Varying a nanobody against a ribonuclease P protein

The nanobody covers a surface where a helix lies beside several strands and loops on the ribonuclease P protein component from Flavobacteriales. Nonpolar side chains sit mid-patch, with acidic and basic residues around them. Every structure and binding change described here is a computational prediction, not an observation.

Target sequence: MDRTYNKHEKLKSQKLIEKLFTEGKSVSAYPLRLVFMETTFDDNVPIKTGVSASKRHFKKAVDRNRIKRLMREAYRLNKTIYFNNITTSYALMILYIGNSKPTYQQTEQSMNKLFKKFTNATSKETNNEKTT

Starting nanobody: EVQLVESGGGLVQPGGSLRLSCAASDYTFKINTMGWYRQAPGKGREFVAAIDLDGWEMYADSVKGRFTISRDNSKNTVYLQMNSLRAEDTAVYYCAARGKRFSKSKYWGQGTQVTVSS

This is the structural model for those sequences.
């Protein structure tokens, strides 16, 4: 039903993005990586999400923009499934870490795996905070 | 136990360059994100740049285009190439590192002084 990805659902604060990247937890489903951190937002939106593609792997802006558009579309169409069990608010950044151009189908499949891992990680948060 | 060993700080003229290095002493430690923070006199510690295991780079707006972060995963070492230095870049620069995935552990170096004299 709600398959929109509105302006207020987008993660835009550079300071929060920096904190998220350096202090956030992460899960991966190649070629995607999700960095996430529990937080609260002044506008009471439960989830704010950003997407990004590497300048290291994709020198042309048109390629990075297409990859970002594929990620946003996969996220927008599936997000209600991704967050049906969360009880708190999160800042999310979805990173494209692959070095080849994906199809939409590949992006969506990896996105679904990624958020399954997110759900597992956030349901165990109180007991499984460390990695070694 | 992980120790971060920093080098490369010093005095430099405005417009000059410095390259900072930071190596993790325990190669069995899996480091996901390494980066640099700085603290100028009378100010809080602020983010400068970071790089993750996959080479994803992030920069503070104040240093974009002038600083370049890189890493050598075989040496657990991060580098910060600082070009076009300005007086406002004067600070103690701290290396930081974090483990993989769900780790809350964050490790800091001792800090190295960078002074840009006008």

Residues are numbered sequentially along each chain, not by an antibody scheme. Substitutions are always in the binder, and each variant is compared with the parent, the best design up to that point.

1. On this prediction, Asp54→Glu + Tyr59→Leu + Arg101→Glu would weaken binding. In the parent, CDR2 Asp54 forms a salt bridge with target Arg33, Tyr59 grazes target Gln14 and Glu18, and CDR3 Arg101 makes a backbone-to-backbone hydrogen bond with target Ser26. The variant cannot be placed reliably, and no single substitution can be blamed.

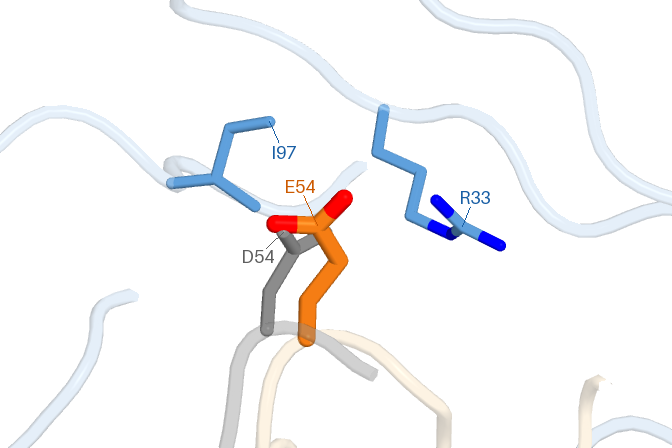
Asp54→Glu near target Arg33 and Ile97, with the old side chain gray, the new one orange and target residues blue. These views use one predicted model apiece and draw its polar contacts as dashes; only those that persist from model to model count as bonds in the text.

2. With Trp56→Phe in place, the binder is predicted to bind better. This CDR2 tryptophan rests against target Phe21, Ser52, Ala53, Ser54 and Leu95. Phenylalanine keeps those neighbors and also reaches Tyr96 and Ile97, so the smaller ring may settle more comfortably into the site. Phe56 is carried forward.

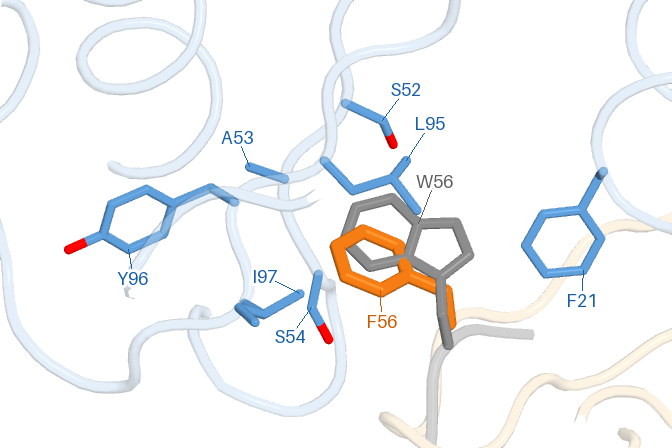
Trp56→Phe among target Phe21, Ser52, Ala53, Ser54, Leu95, Tyr96 and Ile97.

3. When Thr33→Val is introduced into the parent, modelled binding improves. Both side chains at this CDR1 position lie against target Thr22, so the contacts do not explain the gain. Valine keeps threonine's shape but replaces its hydroxyl with a methyl, which may be easier to bury against the helix. Val33 joins the parent.

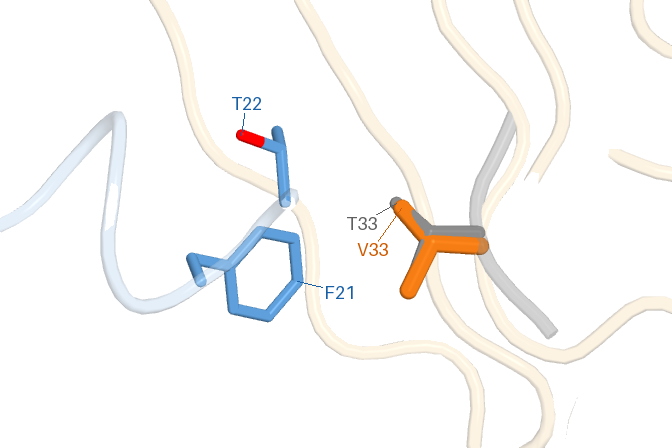
Thr33→Val beside target Phe21 and Thr22.

4. What Asp52→Phe + Asp54→Ser + Arg98→Thr + Lys104→Tyr does is sharply reduce predicted binding. Both CDR2 aspartates pair with target Arg33 in the parent, while CDR3 Arg98 hydrogen-bonds to the backbone of target Glu23 and Gly24. Removing Lys104 could ease repulsion from target Lys25, but the other changes take away those charged partners, and no dependable pose emerges.

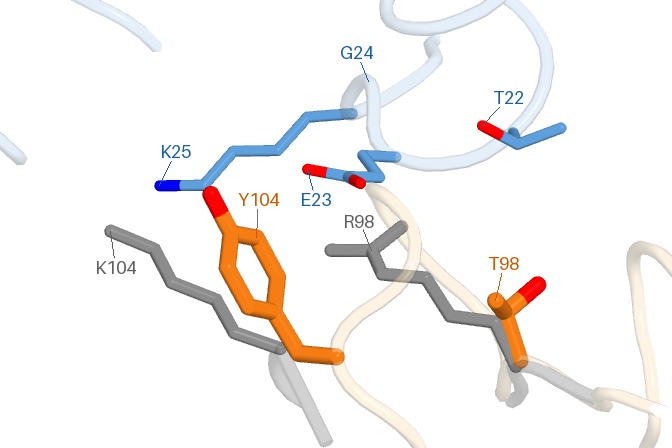
Lys104→Tyr and Arg98→Thr laid onto the parent's pose, near target Thr22, Glu23, Gly24 and Lys25.

5. Engineered into the parent alone, Asp52→Phe greatly loosens computed binding. Asp52 both leans on target Phe21 and forms a salt bridge with Arg33. The variant has no trustworthy pose, perhaps because a bulky, uncharged ring crowds this spot. This substitution could by itself account for the previous result.

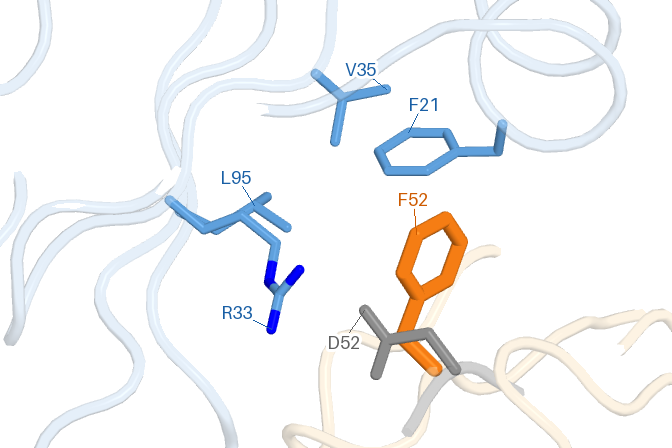
Asp52→Phe near target Phe21, Arg33, Val35 and Leu95.

6. Within the binder, Asn32→Asp + Gly55→Glu + Arg98→Asp + Phe102→Asn markedly decreases predicted affinity. In the parent, CDR1 Asn32 hydrogen-bonds to target Arg33, Gly55 brushes target Arg56, and Phe102 has no steady partner. Reversing the charge at 98 would remove backbone hydrogen bonds and put an acid beside target Glu23. That is a possible cause, but the pose is uncertain and the substitutions are not separated.

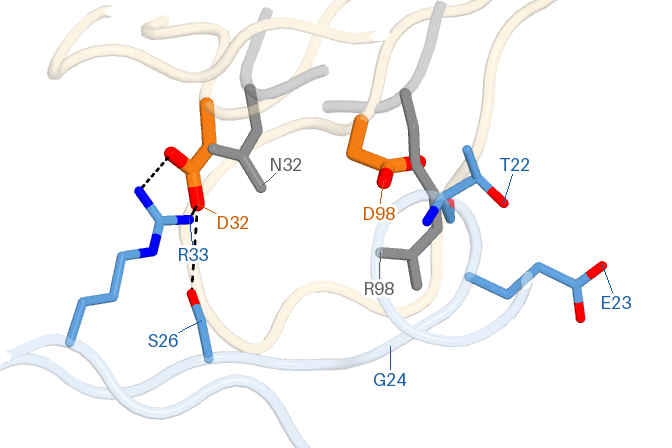
Arg98→Asp and Asn32→Asp with target Thr22, Glu23, Gly24, Ser26 and Arg33.

7. The prediction is that Asp52→Met would weaken binding. Methionine keeps the contact with target Phe21 and adds Leu95, but gives up the Arg33 salt bridge. Elsewhere, binder Asn32 loses its hydrogen bond to Arg33, Asp54 leaves target Ile97, and Arg98 releases target Gly24. Together with the phenylalanine result, this suggests that nonpolar bulk is a poor replacement for the small acid.

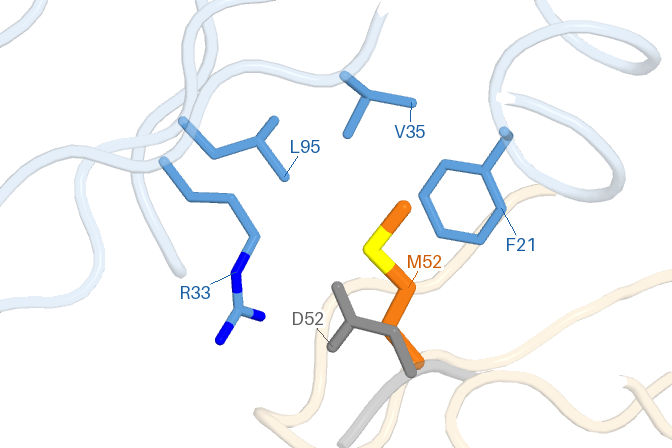
Asp52→Met near target Phe21, Arg33, Val35 and Leu95.

8. With Phe102→Leu in CDR3, the binder is expected to bind about as well as before. Leucine settles against target Lys25, where phenylalanine had no consistent contact. Binder Arg101 gains a hydrogen bond to target Ser28 but approaches the like-charged Arg33; Asn32 loses its bond to Arg33, and Lys104 moves away from Lys25. These shifts may cancel, and the parent keeps Phe102.

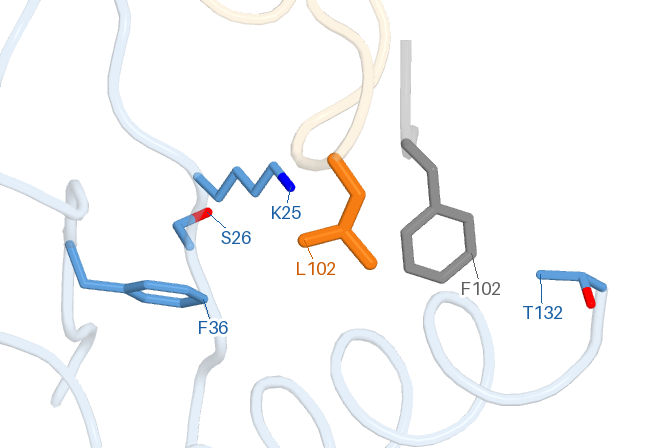
Phe102→Leu with target Lys25, Ser26, Phe36 and Thr132.

9. When Phe56→Trp restores the original residue, predicted binding declines. Tryptophan touches everything phenylalanine does in this parent, plus target Ile97, so reaching Ile97 cannot explain phenylalanine's advantage. Binder Asn32 loses its bond to target Arg33 and Asp54 its contact with Ile97, hinting that the larger ring disturbs its neighbors.

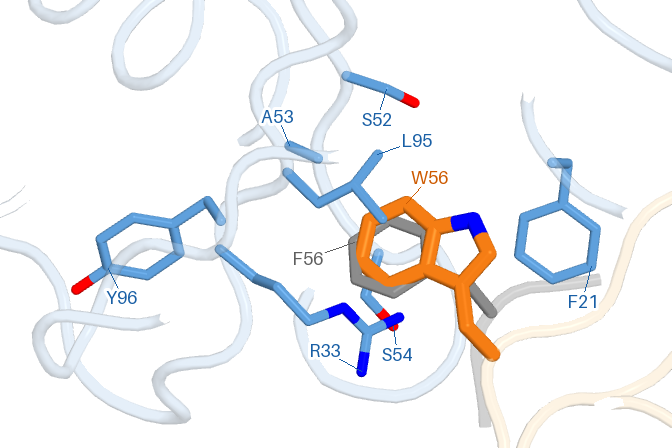
Phe56→Trp among target Phe21, Arg33, Ser52, Ala53, Ser54, Leu95 and Tyr96.

10. The computed effect of Phe56→Ser is a steep drop in binding. The variant finds no reliable pose. A small polar side chain would leave the space between target Phe21, Leu95 and the Ser52–Ser54 stretch largely empty. This site appears to need a substantial nonpolar group, with phenylalanine the best fit tried.

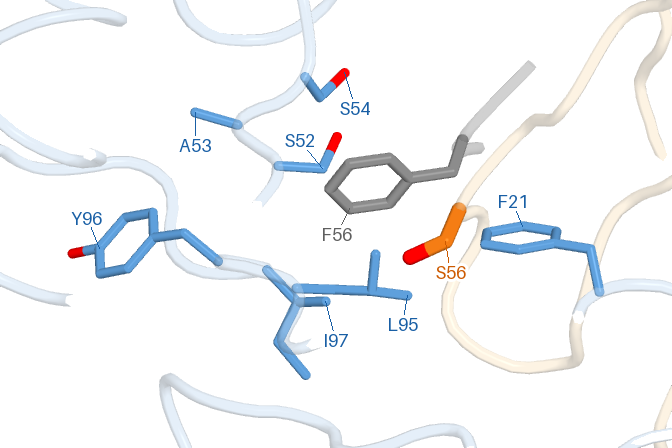
Phe56→Ser among target Phe21, Ser52, Ala53, Ser54, Leu95, Tyr96 and Ile97.

11. Engineered into the parent, Lys106→Ala roughly preserves predicted binding. The CDR3 salt bridge to target Glu23 disappears, and binder Arg98 trades its backbone partners, target Glu23 and Gly24, for Thr22. Binder Phe102 meets target Lys25 as Lys104 withdraws from it. The bridge seems dispensable, perhaps because the loop adjusts, but the substitution is not adopted.

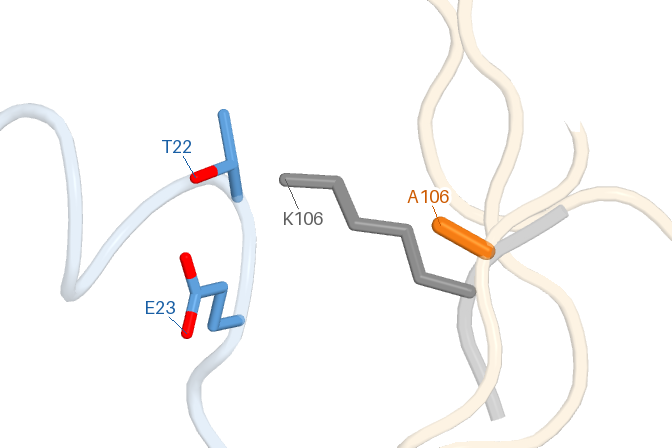
Lys106→Ala near target Thr22 and Glu23.

12. Within the binder, Asp52→Asn + Met58→Val + Arg98→Lys + Lys106→Asp greatly lowers computed affinity. No convincing pose remains. The set neutralizes a partner of target Arg33, shortens the CDR2 side chain covering target Ile17, Glu18 and Phe21, alters Arg98's hydrogen-bonding group and offers an acid to target Glu23. Any of these could contribute.

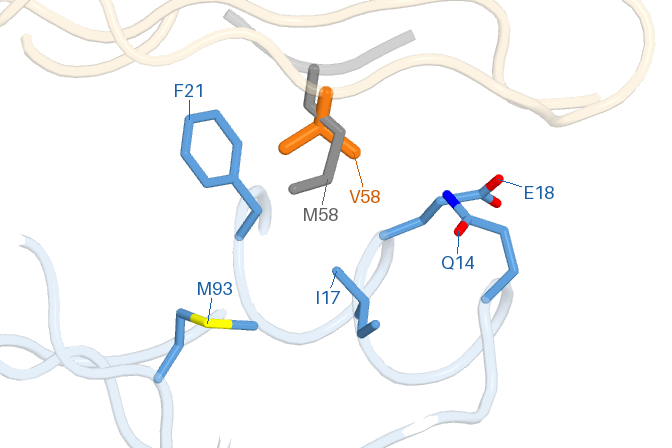
Met58→Val near target Gln14, Ile17, Glu18, Phe21 and Met93.

13. On this prediction, Asp54→Ser would make little difference to binding. Serine loses the salt bridge to target Arg33 but stays against Ile97, while binder Phe102 reaches target Lys25 and Lys104 moves off it. The two aspartates facing Arg33 thus seem unequal, with the charge at 54 more easily spared. The parent is unchanged.

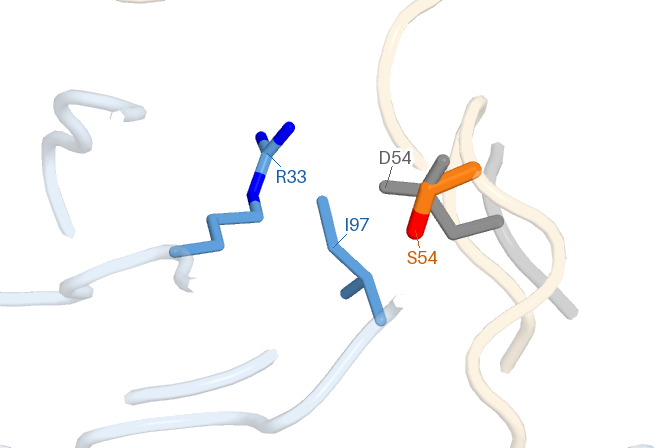
Asp54→Ser beside target Arg33 and Ile97.

14. With Ile51→Met in CDR2, modelled binding is much the same. Isoleucine only skims target Phe21, and methionine skims Phe21 and Arg56. Binder Glu57 gains a salt bridge to target Arg56, while Asn32 loses its hydrogen bond to target Arg33. This marginal position offers no net gain, and Ile51 stays.

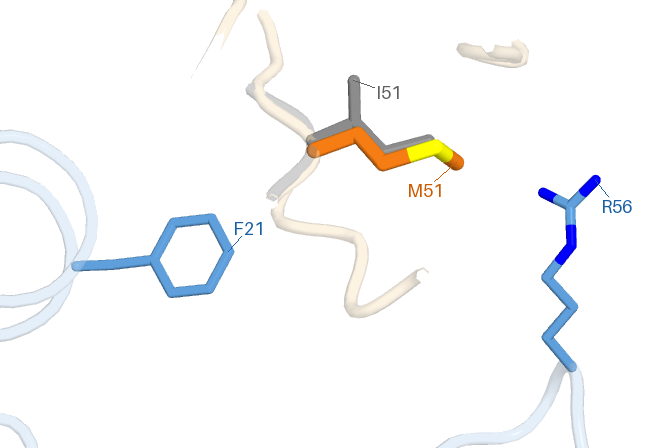
Ile51→Met near target Phe21 and Arg56.

15. When Ala50→Met + Lys104→Trp + Lys106→Gln enters the parent, predicted binding falls steeply. CDR2 Ala50 sits directly against target Phe21, and the lysines lie near target Lys25 and Glu23, respectively. The variant cannot be positioned with confidence. Since losing the Lys106 bridge was tolerated earlier, added bulk at 50 or 104 is the likelier cause, though neither is tested alone.

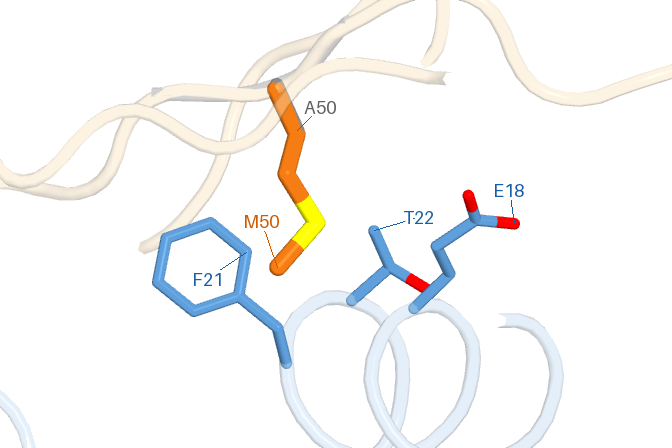
Ala50→Met laid onto the parent's pose, beside target Glu18, Phe21 and Thr22.

16. What Asn32→Ser + Ala50→Val + Asp54→Thr + Phe56→Trp does is cut expected binding severely. The pose is again unresolved. The set alters two partners of target Arg33 and enlarges two side chains that meet target Phe21. Tryptophan alone carried a smaller penalty, so the others probably add to it, possibly through crowding at 50.

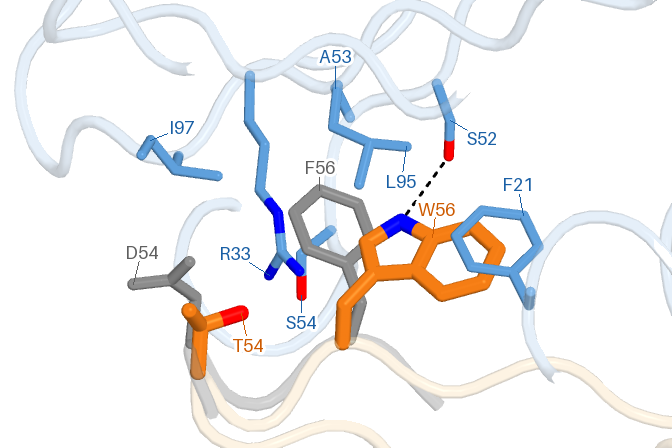
Phe56→Trp and Asp54→Thr with target Phe21, Arg33, Ser52, Ala53, Ser54, Leu95 and Ile97.

17. Engineered into the parent, Leu53→Lys + Asp54→Tyr + Met58→Leu + Phe102→Gln tightens predicted binding. Tyr54 replaces the salt bridge to target Arg33 with a hydrogen bond and close packing, while keeping Ile97. Leu58 covers target Ile17, Glu18 and Phe21 as methionine did. Gln102, unlike phenylalanine, rests on target Lys25 and bonds to the Ser26 backbone. Binder Arg98 and Arg101 gain hydrogen bonds to the target backbone around the helix end. These gains may outweigh placing Lys53 near the like-charged Arg33, where leucine had no steady contact, and losing Asp52's salt bridge. All four substitutions are carried forward, with none individually credited.

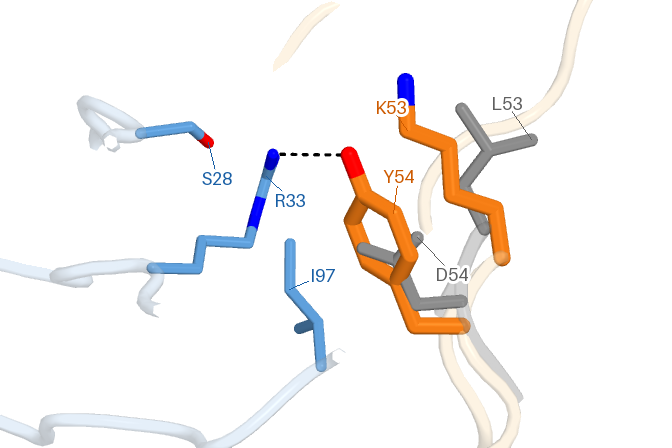
Asp54→Tyr and Leu53→Lys near target Ser28, Arg33 and Ile97.

18. Within the binder, Asn32→Asp + Glu57→Thr + Ser103→Thr increases predicted affinity. Asp32 turns a glancing contact with target Arg33 into a salt bridge, although Tyr54 loses its hydrogen bond there. Thr57 gives up the bridge to target Arg56 and just brushes Phe21. Position 103 has no steady contact either way, while binder Arg101 now lies against target Gly24. The new charge pair is a plausible source of the gain, but it is not isolated, and Asp32 also appeared in the much poorer variant 6. All three substitutions are kept.

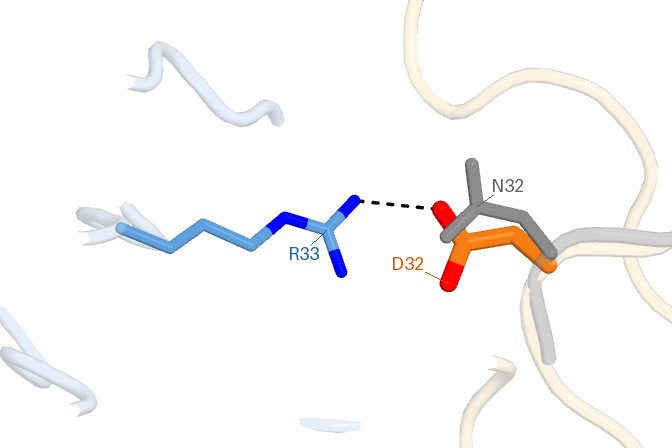
Asn32→Asp beside target Arg33.

Variant 18 is the best design overall, with a confidently modelled interface and predicted binding far better than the starting nanobody's.

Final nanobody: EVQLVESGGGLVQPGGSLRLSCAASDYTFKIDVMGWYRQAPGKGREFVAAIDKYGFTLYADSVKGRFTISRDNSKNTVYLQMNSLRAEDTAVYYCAARGKRQTKSKYWGQGTQVTVSS

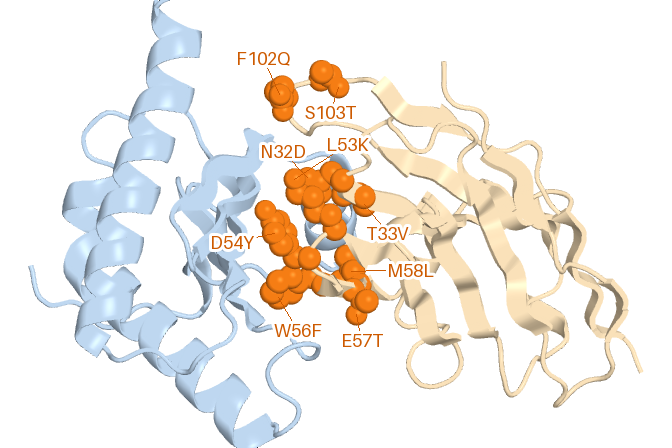
The whole final complex, with the target pale blue, the binder pale orange and side chains that differ from the start as orange spheres.

The predictions favor a closely fitted, largely nonpolar surface around target Phe21. Binder position 56 does best with phenylalanine, which also reaches target Leu95 and its neighbors; tryptophan is worse and serine far worse. Valine is preferred to threonine at binder position 33, against target Thr22. Leucine or methionine at 58 covers the helix, and alanine at 50 is the cautious choice, since larger residues appeared only in poor combinations.

Around target Arg33, the predictions favor keeping binder Asp52, whose salt bridge is present again in the final model, and avoiding bulky nonpolar replacements. Asp32 and Tyr54 complete that site in the best design, though position 54 need not be acidic. At the helix end, binder Arg98 and Arg101 hydrogen-bond to the target backbone, and replacing either occurred only in variants that fared worse. Salt bridges to target Glu23 and Arg56 appear optional, so the modelled priorities are the fit around Phe21, a small acid facing Arg33 and hydrogen-bond donors for the exposed backbone.